The target was a bacterial protein of the GIY-YIG nuclease family, possibly a single domain of it. Its site spanned several strands, the helices beside them and a loop near the C-terminus. The binder was a nanobody of 119 residues, numbered sequentially rather than by an antibody scheme.

Target sequence: MKLYSVYILECENDKLYTGITTDVERRFREHLSGRGAKFTRMHRPIQIVYCQEFEDRSSALKAEAEIKKLNKAAKLKLIQEHAVDGP

Starting nanobody: QVQLVETGGGLVQPGGSLRLSCAASGFTFSRYLMGWARQVPGKGLEWVSRILTSGTTIYQDSVKGRFTISRDNAKSTVYLQMNSLKPEDTAVYYCAKHSISKGRIIDLWGQGTQVTVSS

A model of the two together, with the target as the first chain:
Amino acid sequence: MKLYSVYILECENDKLYTGITTDVERRFREHLSGRGAKFTRMHRPIQIVYCQEFEDRSSALKAEAEIKKLNKAAKLKLIQEHAVDGP
Amino acid sequence: QVQLVETGGGLVQPGGSLRLSCAASGFTFSRYLMGWARQVPGKGLEWVSRILTSGTTIYQDSVKGRFTISRDNAKSTVYLQMNSLKPEDTAVYYCAKHSISKGRIIDLWGQGTQVTVSS
């Protein structure tokens, strides 16, 4: 069973990019090399700031679509409310 | 080795102020999201504030207008200025470094500093 991750990148120019992938670290490298998306070629990615895994593609696509609808303030709140696993 | 060392906690009366500092080492500080979380007695751990590499800040609603997170990349230090302190702010405050391991976001934590707000 293949896990799907919905992720948010912090990018240059104070931009946020939302995507979906089965391998977040590989996809981040693709974005850095300019082989990811038009958005991340225009706004260079800095780091992954949100990542949520799903067991099926349908659930992941739905979550990605919902996150893409959020304005920046709502995305930042999502990043802030990221689960805390503690010391 | 990543190290995060919190200082600046203590006992303060309601309405008072404290400034927490977190000295970081073992990584390129300026490239990472940093934050403060707190462990309130009898409750779980909660995020207080985070600061992105861009300098963009995020605050829990209960501390907005009273707390200010900042960073000094030259000193590899993140700060939390806490004003107008209330008894409900009593907690152990932890500095956190954003990290990625095995394709997952995990945070790395300091040992914490106690803040006690009491008459």
């Amino acid at each position: 069973m293949k896990l799907y991750s919905v992720y948010i990148l912090e990018c240059e120019n104070d931009k946020l990019y939302t995507g979906i992938t089965t391998d977040v670290e590989r996809r981040f490298r693709e974005h850095l090399s300019g082989r990811g998306a038009k958005f991340t070629r225009m706004h260079r990615p800095i780091q992954i700031v949100y990542c949520q895994e799903f067991e099926d593609r349908s659930s992941a696509l739905k979550a990605e679509a919902e996150i893409k609808k959020l304005n920046k303030a709502a995305k930042l709140k999502l990043i802030q409310e990221h689960a805390v696993d503690g010391p | 080795q990543v190290q995060l060392v919190e200082t600046g906690g203590g006992l303060v009366q309601p309405g008072g102020s404290l400034r927490l500092s977190c000295a970081a080492s073992g990584f390129t500080f300026s490239r990472y999201l940093m934050g403060w979380a707190r462990q309130v007695p009898g409750k779980g751990l909660e995020w207080v504030s985070r600061i992105l590499t861009s300098g963009t800040t995020i605050y829990q609603d209960s501390v907005k207008g009273r707390f200010t997170i900042s960073r000094d990349n030259a000193k590899s230090t993140v700060y939390l200025q806490m004003n107008s302190l209330k008894p409900e702010d009593t907690a152990v405050y932890y500095c956190a470094k954003h990290s990625i391991s095995k394709g997952r976001i995990i945070d790395l934590w300091g040992q914490g500093t106690q803040v006690t707000v009491s008459s």

At the start, CDR1 and CDR3 lay along the target strand from Q47 to C51, and CDR3 also reached E25. CDR2 met the target's acidic E10 and D14 and its helical L76, I79 and Q80, while the framework covered the loop at V84, G86 and P87. All structures and binding effects here, however plausible, were computed rather than measured. Each design was made from the best one so far, called the parent.

Design 1 changed L to F at position 52 in CDR2, where the leucine had rested against target E10. Given this mutation, the model expected improved binding. The phenylalanine kept E10 and also reached target V49, L76 and I79, although binder S54 lost a backbone hydrogen bond to E10. The larger ring probably filled a hydrophobic space between strand and helix. This design became the parent.

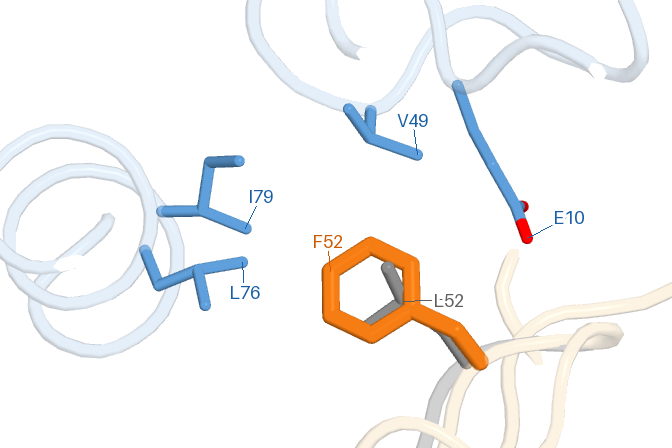
L to F at position 52, with the old side chain gray, the new one orange, and target E10, V49, L76 and I79 blue. The close-ups each come from a single predicted structure, whose polar contacts are dashed; the text follows the consensus of the predictions, so the two can differ.

Design 2 changed G to N at position 103 in CDR3, whose backbone had hydrogen-bonded to target E25. The variant was predicted to be about as able to bind as the parent. The asparagine lay against target D23 and V24 and bonded to the backbone of V24 and E25, perhaps only repaying the cost of shedding water. Glycine stayed.

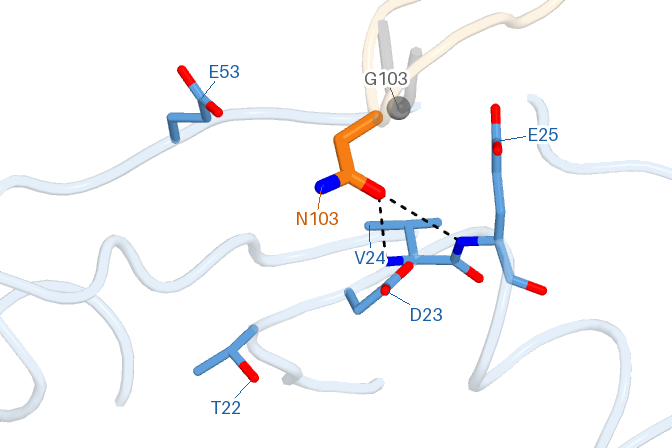
G to N at position 103, beside target D23, V24 and E25.

Design 3 changed I to T at position 100 in CDR3, where the isoleucine had touched target E25 and I48. In the model, this seemed to hurt binding. The threonine met target F28 and Q47 instead, and contacts shifted elsewhere: binder F52 lost target V49 and I79, and binder D61 came near the like-charged target E81. The larger nonpolar side chain may have helped seat the whole binder, and it was retained.

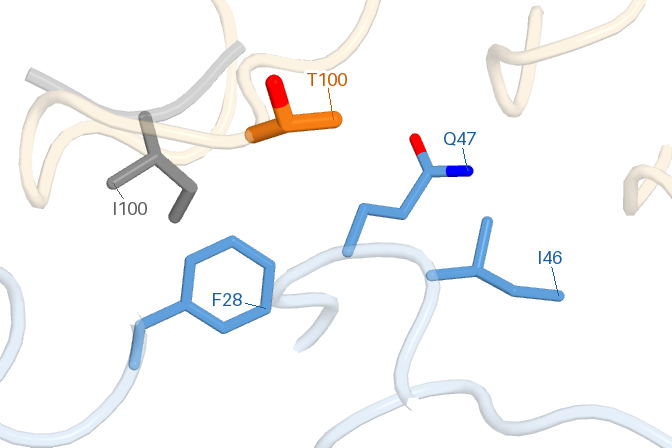
I to T at position 100, with the old binder laid onto the new pose near target F28, I46 and Q47.

Design 4 changed H to Q at position 98 in CDR3. The histidine had contacted target Q47 and V49 and hydrogen-bonded to the backbone of I48. Swapped into the parent, glutamine impaired predicted binding. It kept the I48 bond and added one to Q47, but lost the ring's packing. The extra bond may not have paid for holding a long, flexible side chain still, and the mutation was dropped.

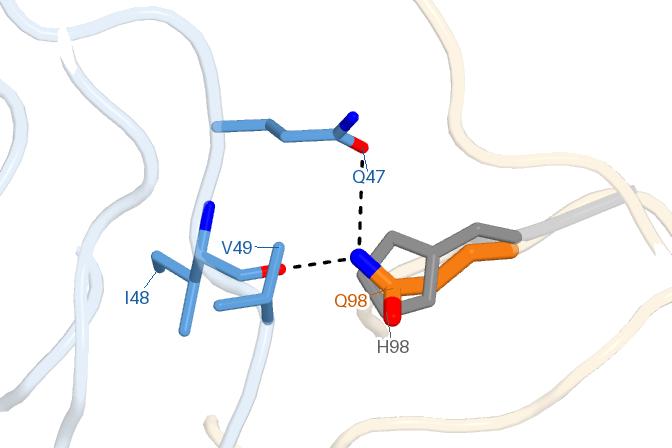
H to Q at position 98, beside target Q47, I48 and V49.

Design 5 changed H to N at position 98, replacing the same histidine against target Q47, I48 and V49. With this mutation, binding was expected to improve. Asparagine bonded to Q47 and the I48 backbone just as glutamine had, while binder I105 traded contact with target C51 for I48. Being one carbon shorter, it probably made those bonds with a better fit and less loss of freedom. N98 was carried forward with F52.

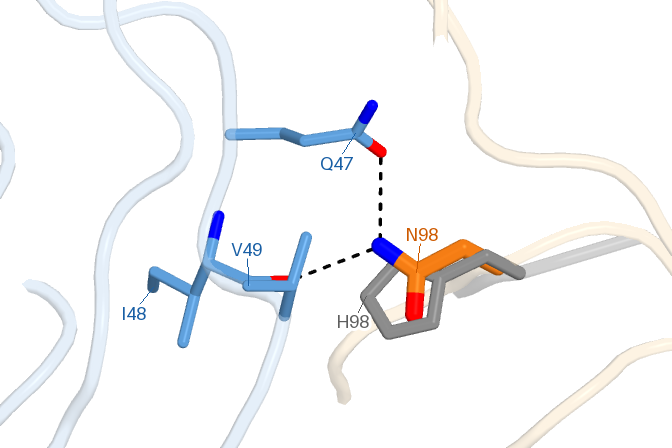
H to N at position 98, beside target Q47, I48 and V49.

Design 6 changed G to N at position 103 in the new parent, where the glycine backbone still bonded to target E25. The model left this variant roughly as able to bind. The asparagine touched target D23 and bonded to the backbone of V24, apparently an even exchange of polar contacts. The parent stood.

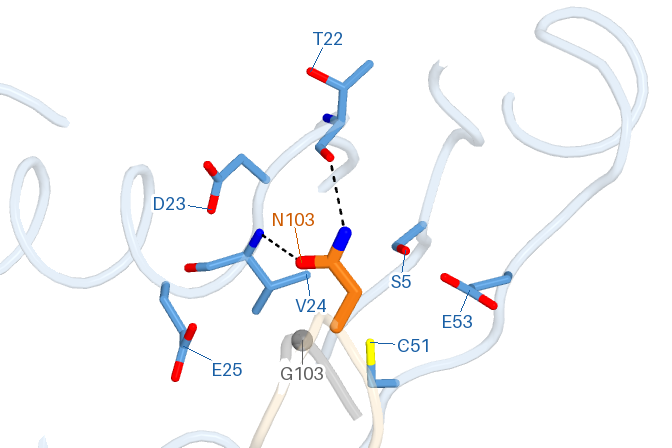
G to N at position 103, with the target stretch from T22 to E25.

Design 7 changed S to L at position 54 in CDR2, where the serine had touched and hydrogen-bonded to target D14. The mutation appeared to hurt modelled binding. Leucine lay against target E12 and I46 instead, and binder R31 lost its backbone bond to target Q47. Nonpolar contact was probably a poor substitute for a hydroxyl paired with a carboxylate. Serine stayed.

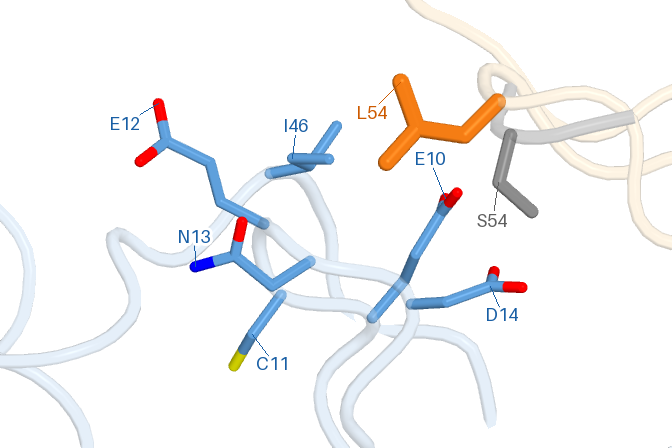
S to L at position 54, near target E12, D14 and I46.

Design 8 changed I to N at position 58 in CDR2, where the isoleucine had sat against target L76 and Q80. In the parent, this substitution severely impaired predicted binding and was discarded. The model could not place the binder reliably, so no new contacts could be read. A polar amide presumably made a poor cover for L76 on the helix face.

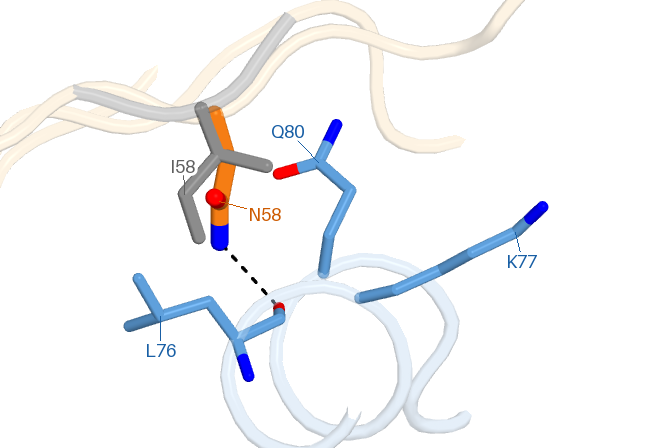
I to N at position 58, near target L76, K77 and Q80.

Design 9 combined F to N at position 52 with D to Y at position 107 in CDR3. The phenylalanine had touched target E10, V49, L76 and I79, and the aspartate had lain near the like-charged target D85. Given both mutations, the model expected greatly diminished binding. No dependable arrangement of the complex emerged. Losing the ring was a plausible cause, but the two effects could not be separated, and neither mutation was kept.

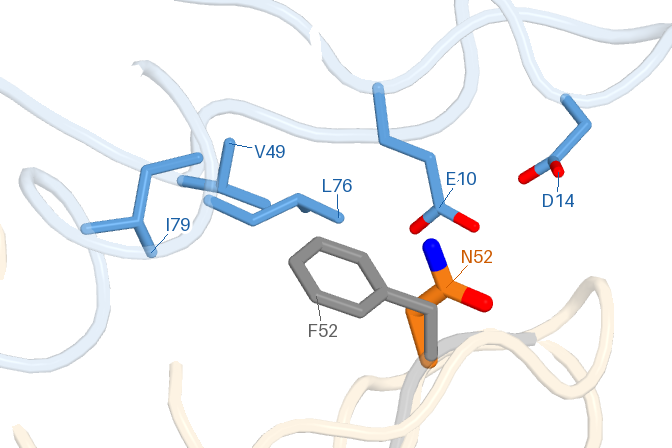
F to N at position 52, with the variant laid onto the earlier pose near target E10, V49, L76 and I79.

Design 10 combined L to S at position 33 in CDR1 with T to Y at position 56 in CDR2. The leucine had touched target V49 and bonded through its backbone to Q47, while the threonine had bonded to target D14. The variant was predicted to be far less able to bind, and its placement was uncertain. Lost hydrophobic contact, a bulky ring beside D14, or both could have been responsible. The pair was dropped.

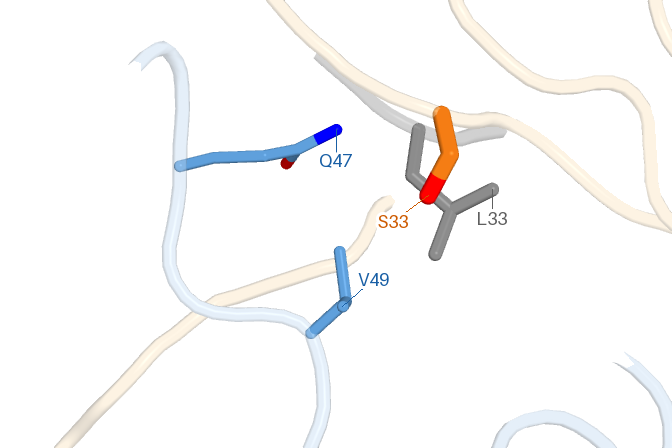
L to S at position 33, beside target Q47 and V49.

Design 11 changed only L to Y at position 33, the leucine that met target Q47 and V49. In the model, this seemed to hurt binding badly. There was no trustworthy complex to inspect, but tyrosine may have been too large for a spot where the binder's backbone came close to the target strand. Leucine stayed.

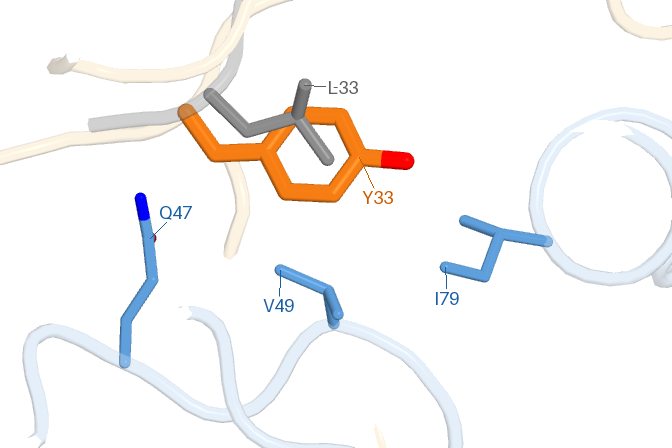
L to Y at position 33, near target Q47, V49 and I79.

Design 12 changed G to T at position 103, the glycine with a backbone bond to target E25. Introduced into the parent, threonine sharply weakened predicted binding. It lost that bond and only grazed target S5, V24, C51 and E53, and new contacts between binder W109 and target D85 did not compensate. The loop may have needed a backbone shape open to glycine and asparagine but awkward for a beta-branched residue. The parent was unchanged.

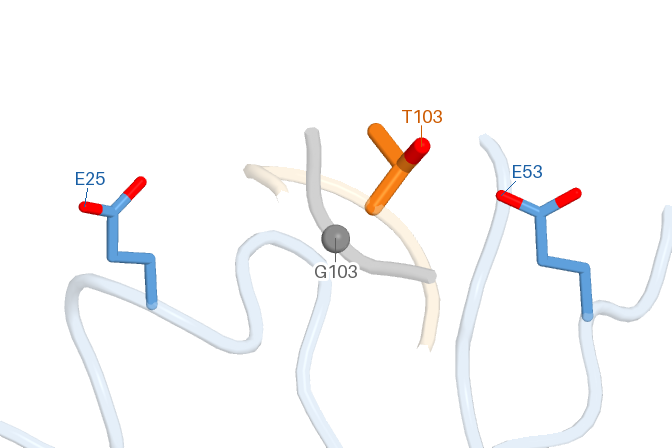
G to T at position 103, near target E25 and E53.

Design 13 changed N to E at position 98, where the asparagine had bonded to target Q47 and the I48 backbone. With glutamate there, binding was expected to be much diminished, and the model settled on no convincing complex. Glutamate had the extra length of glutamine, added a charge and could not donate a side-chain hydrogen bond, all of which probably suited this strand poorly. Asparagine stayed.

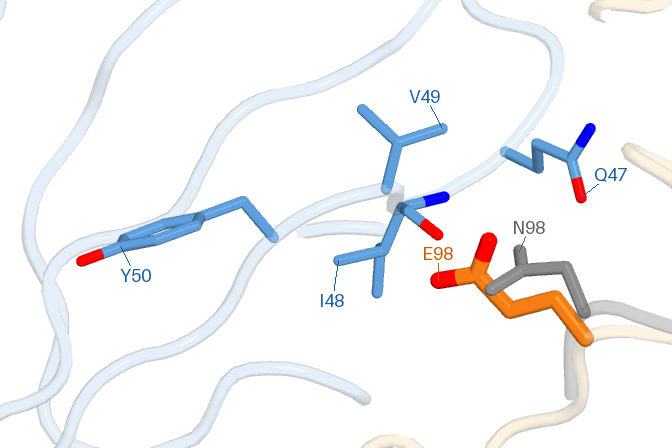
N to E at position 98, along target Q47, I48, V49 and Y50.

Design 14 combined Y to W at position 59 in CDR2 with I to A at position 106 in CDR3. The old residues had only brushed target Q80 and D85, respectively. The variant was predicted to be better able to bind. The tryptophan still just brushed Q80 and the alanine had no consistent target contact, so these contacts did not explain the gain. Both mutations entered the parent.

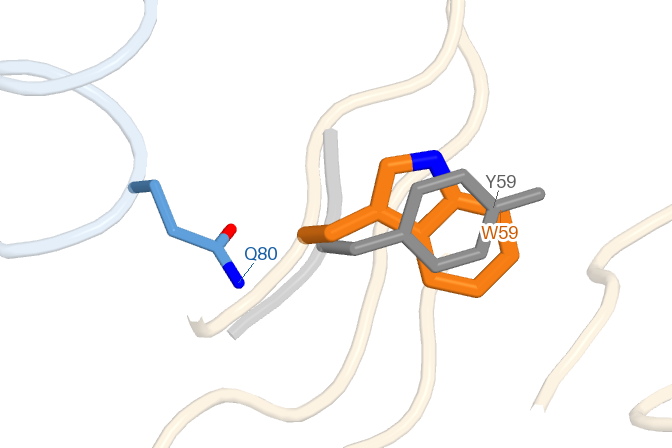
Y to W at position 59, near target Q80.

Design 15 changed K to R at position 102 in CDR3, where the lysine had made slight contact with target E25. This seemed not to matter for computed binding. Arginine was equally marginal at E25, so exchanging one positive side chain for another probably altered little. Lysine stayed.

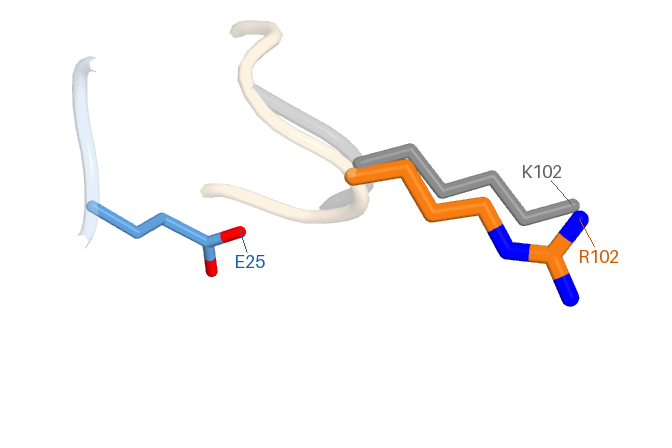
K to R at position 102, near target E25.

Design 16 changed G to N at position 103 in the current parent, whose glycine backbone also bonded to target E25. The swap did not appreciably alter predicted binding. Asparagine kept that bond, touched target D23 and bonded to the backbone of V24 and E25. The extra bonds may again have merely replaced bonds to water, and the mutation was not kept.

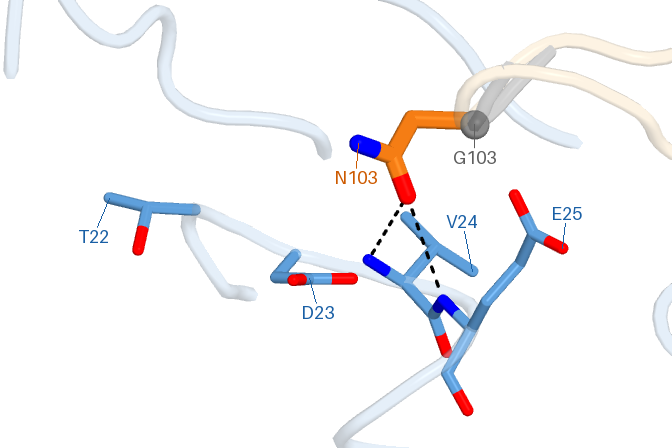
G to N at position 103, beside target T22, D23, V24 and E25.

Design 17 changed S to L at position 54 in this parent, where the serine still touched and bonded to target D14. Given leucine, the model expected diminished binding. The new side chain met only target E12, and binder R31 again lost its bond to target Q47, although binder T56 gained contact with target L76. The repeat suggested that the small hydrogen-bonding residue mattered, and serine was retained.

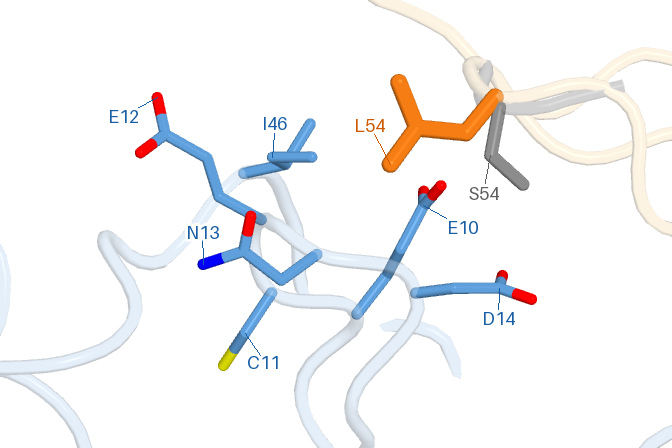
S to L at position 54, near target E10, E12 and D14.

Design 18 changed W to Y at position 59, restoring the original residue where tryptophan had grazed target Q80. The variant was predicted to bind about as well as the parent. Tyrosine grazed Q80 too, and binder R50 lost its hydrogen bond to that residue. Because A106 remained, the gain in design 14 probably came mainly from position 106, perhaps through the shape of CDR3. The parent kept W59.

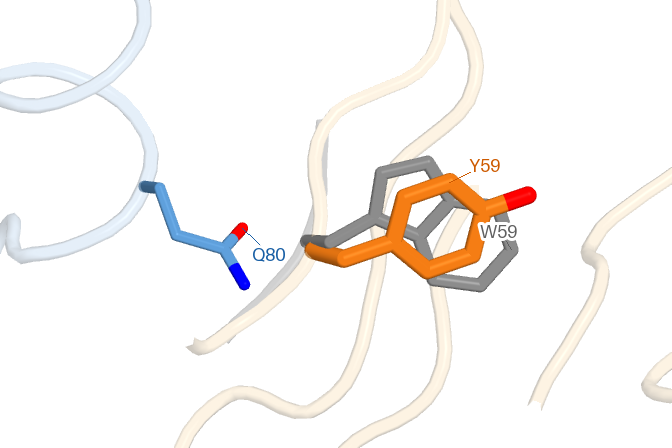
W to Y at position 59, near target Q80.

Design 19 changed R to W at position 50 in CDR2. The arginine had lain against target I79 and hydrogen-bonded to its backbone and to Q80. This appeared to do great harm to modelled binding, leaving the binder without a reliable placement. A rigid, bulky ring probably could not reproduce arginine's reach and bonding near the end of the helix. Arginine stayed.

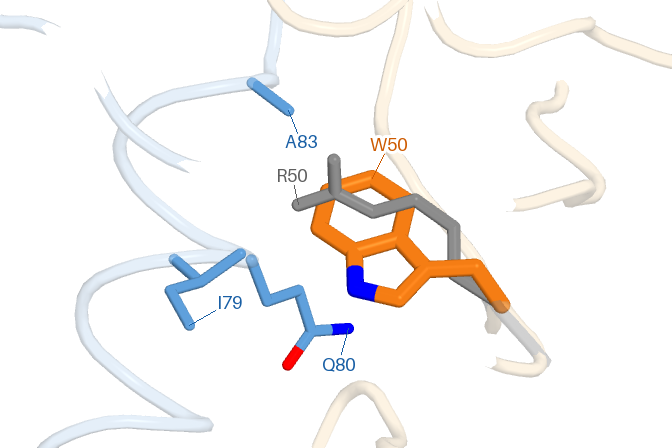
R to W at position 50, near target I79, Q80 and A83.

The best design overall was design 14, which had a confidently modelled interface and was predicted to bind far better than the start. It carried L to F at position 52, Y to W at position 59, H to N at position 98 and I to A at position 106.

Final nanobody: QVQLVETGGGLVQPGGSLRLSCAASGFTFSRYLMGWARQVPGKGLEWVSRIFTSGTTIWQDSVKGRFTISRDNAKSTVYLQMNSLKPEDTAVYYCAKNSISKGRIADLWGQGTQVTVSS

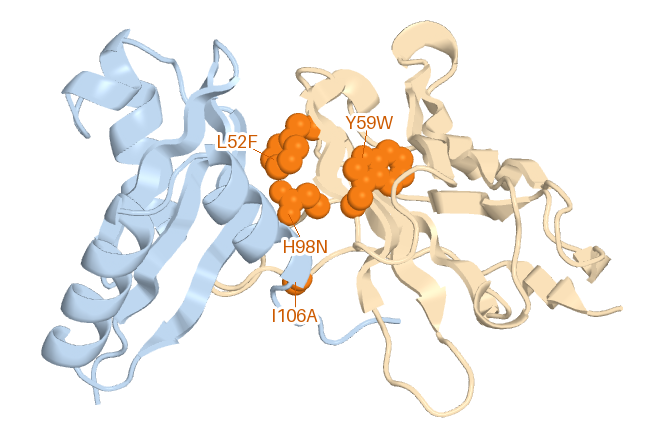
The whole final complex, with the target pale blue, the binder pale orange and the side chains that differ from the start as orange spheres.

The predictions favored a binder that covered the target's hydrophobic strand and helix surfaces with well-fitted nonpolar side chains: an aromatic ring at position 52 against V49, L76 and I79, isoleucine at 58 against L76, leucine at 33 against V49 and isoleucine at 100 against I48. Binder I105 also lay along the strand, and framework L45, W47, Y94 and W109 covered the target loop from V84 to P87, though none of these was varied. Among polar groups, the predictions favored a short neutral amide at 98 for target Q47 and the I48 backbone, serine at 54 for target D14, and arginine at 50 for target I79 and Q80. Alanine at 106 seemed to help indirectly, while 59 and 102 tolerated conservative swaps and 103 accepted glycine or asparagine.

The predictions went against polar replacements at 58 and 100, large aromatic rings at 33 and 50, leucine at 54, glutamine or glutamate at 98, and threonine at 103. Added contacts alone did not ensure better predicted binding, which appeared to depend on side chains whose length and chemistry matched the surface opposite them.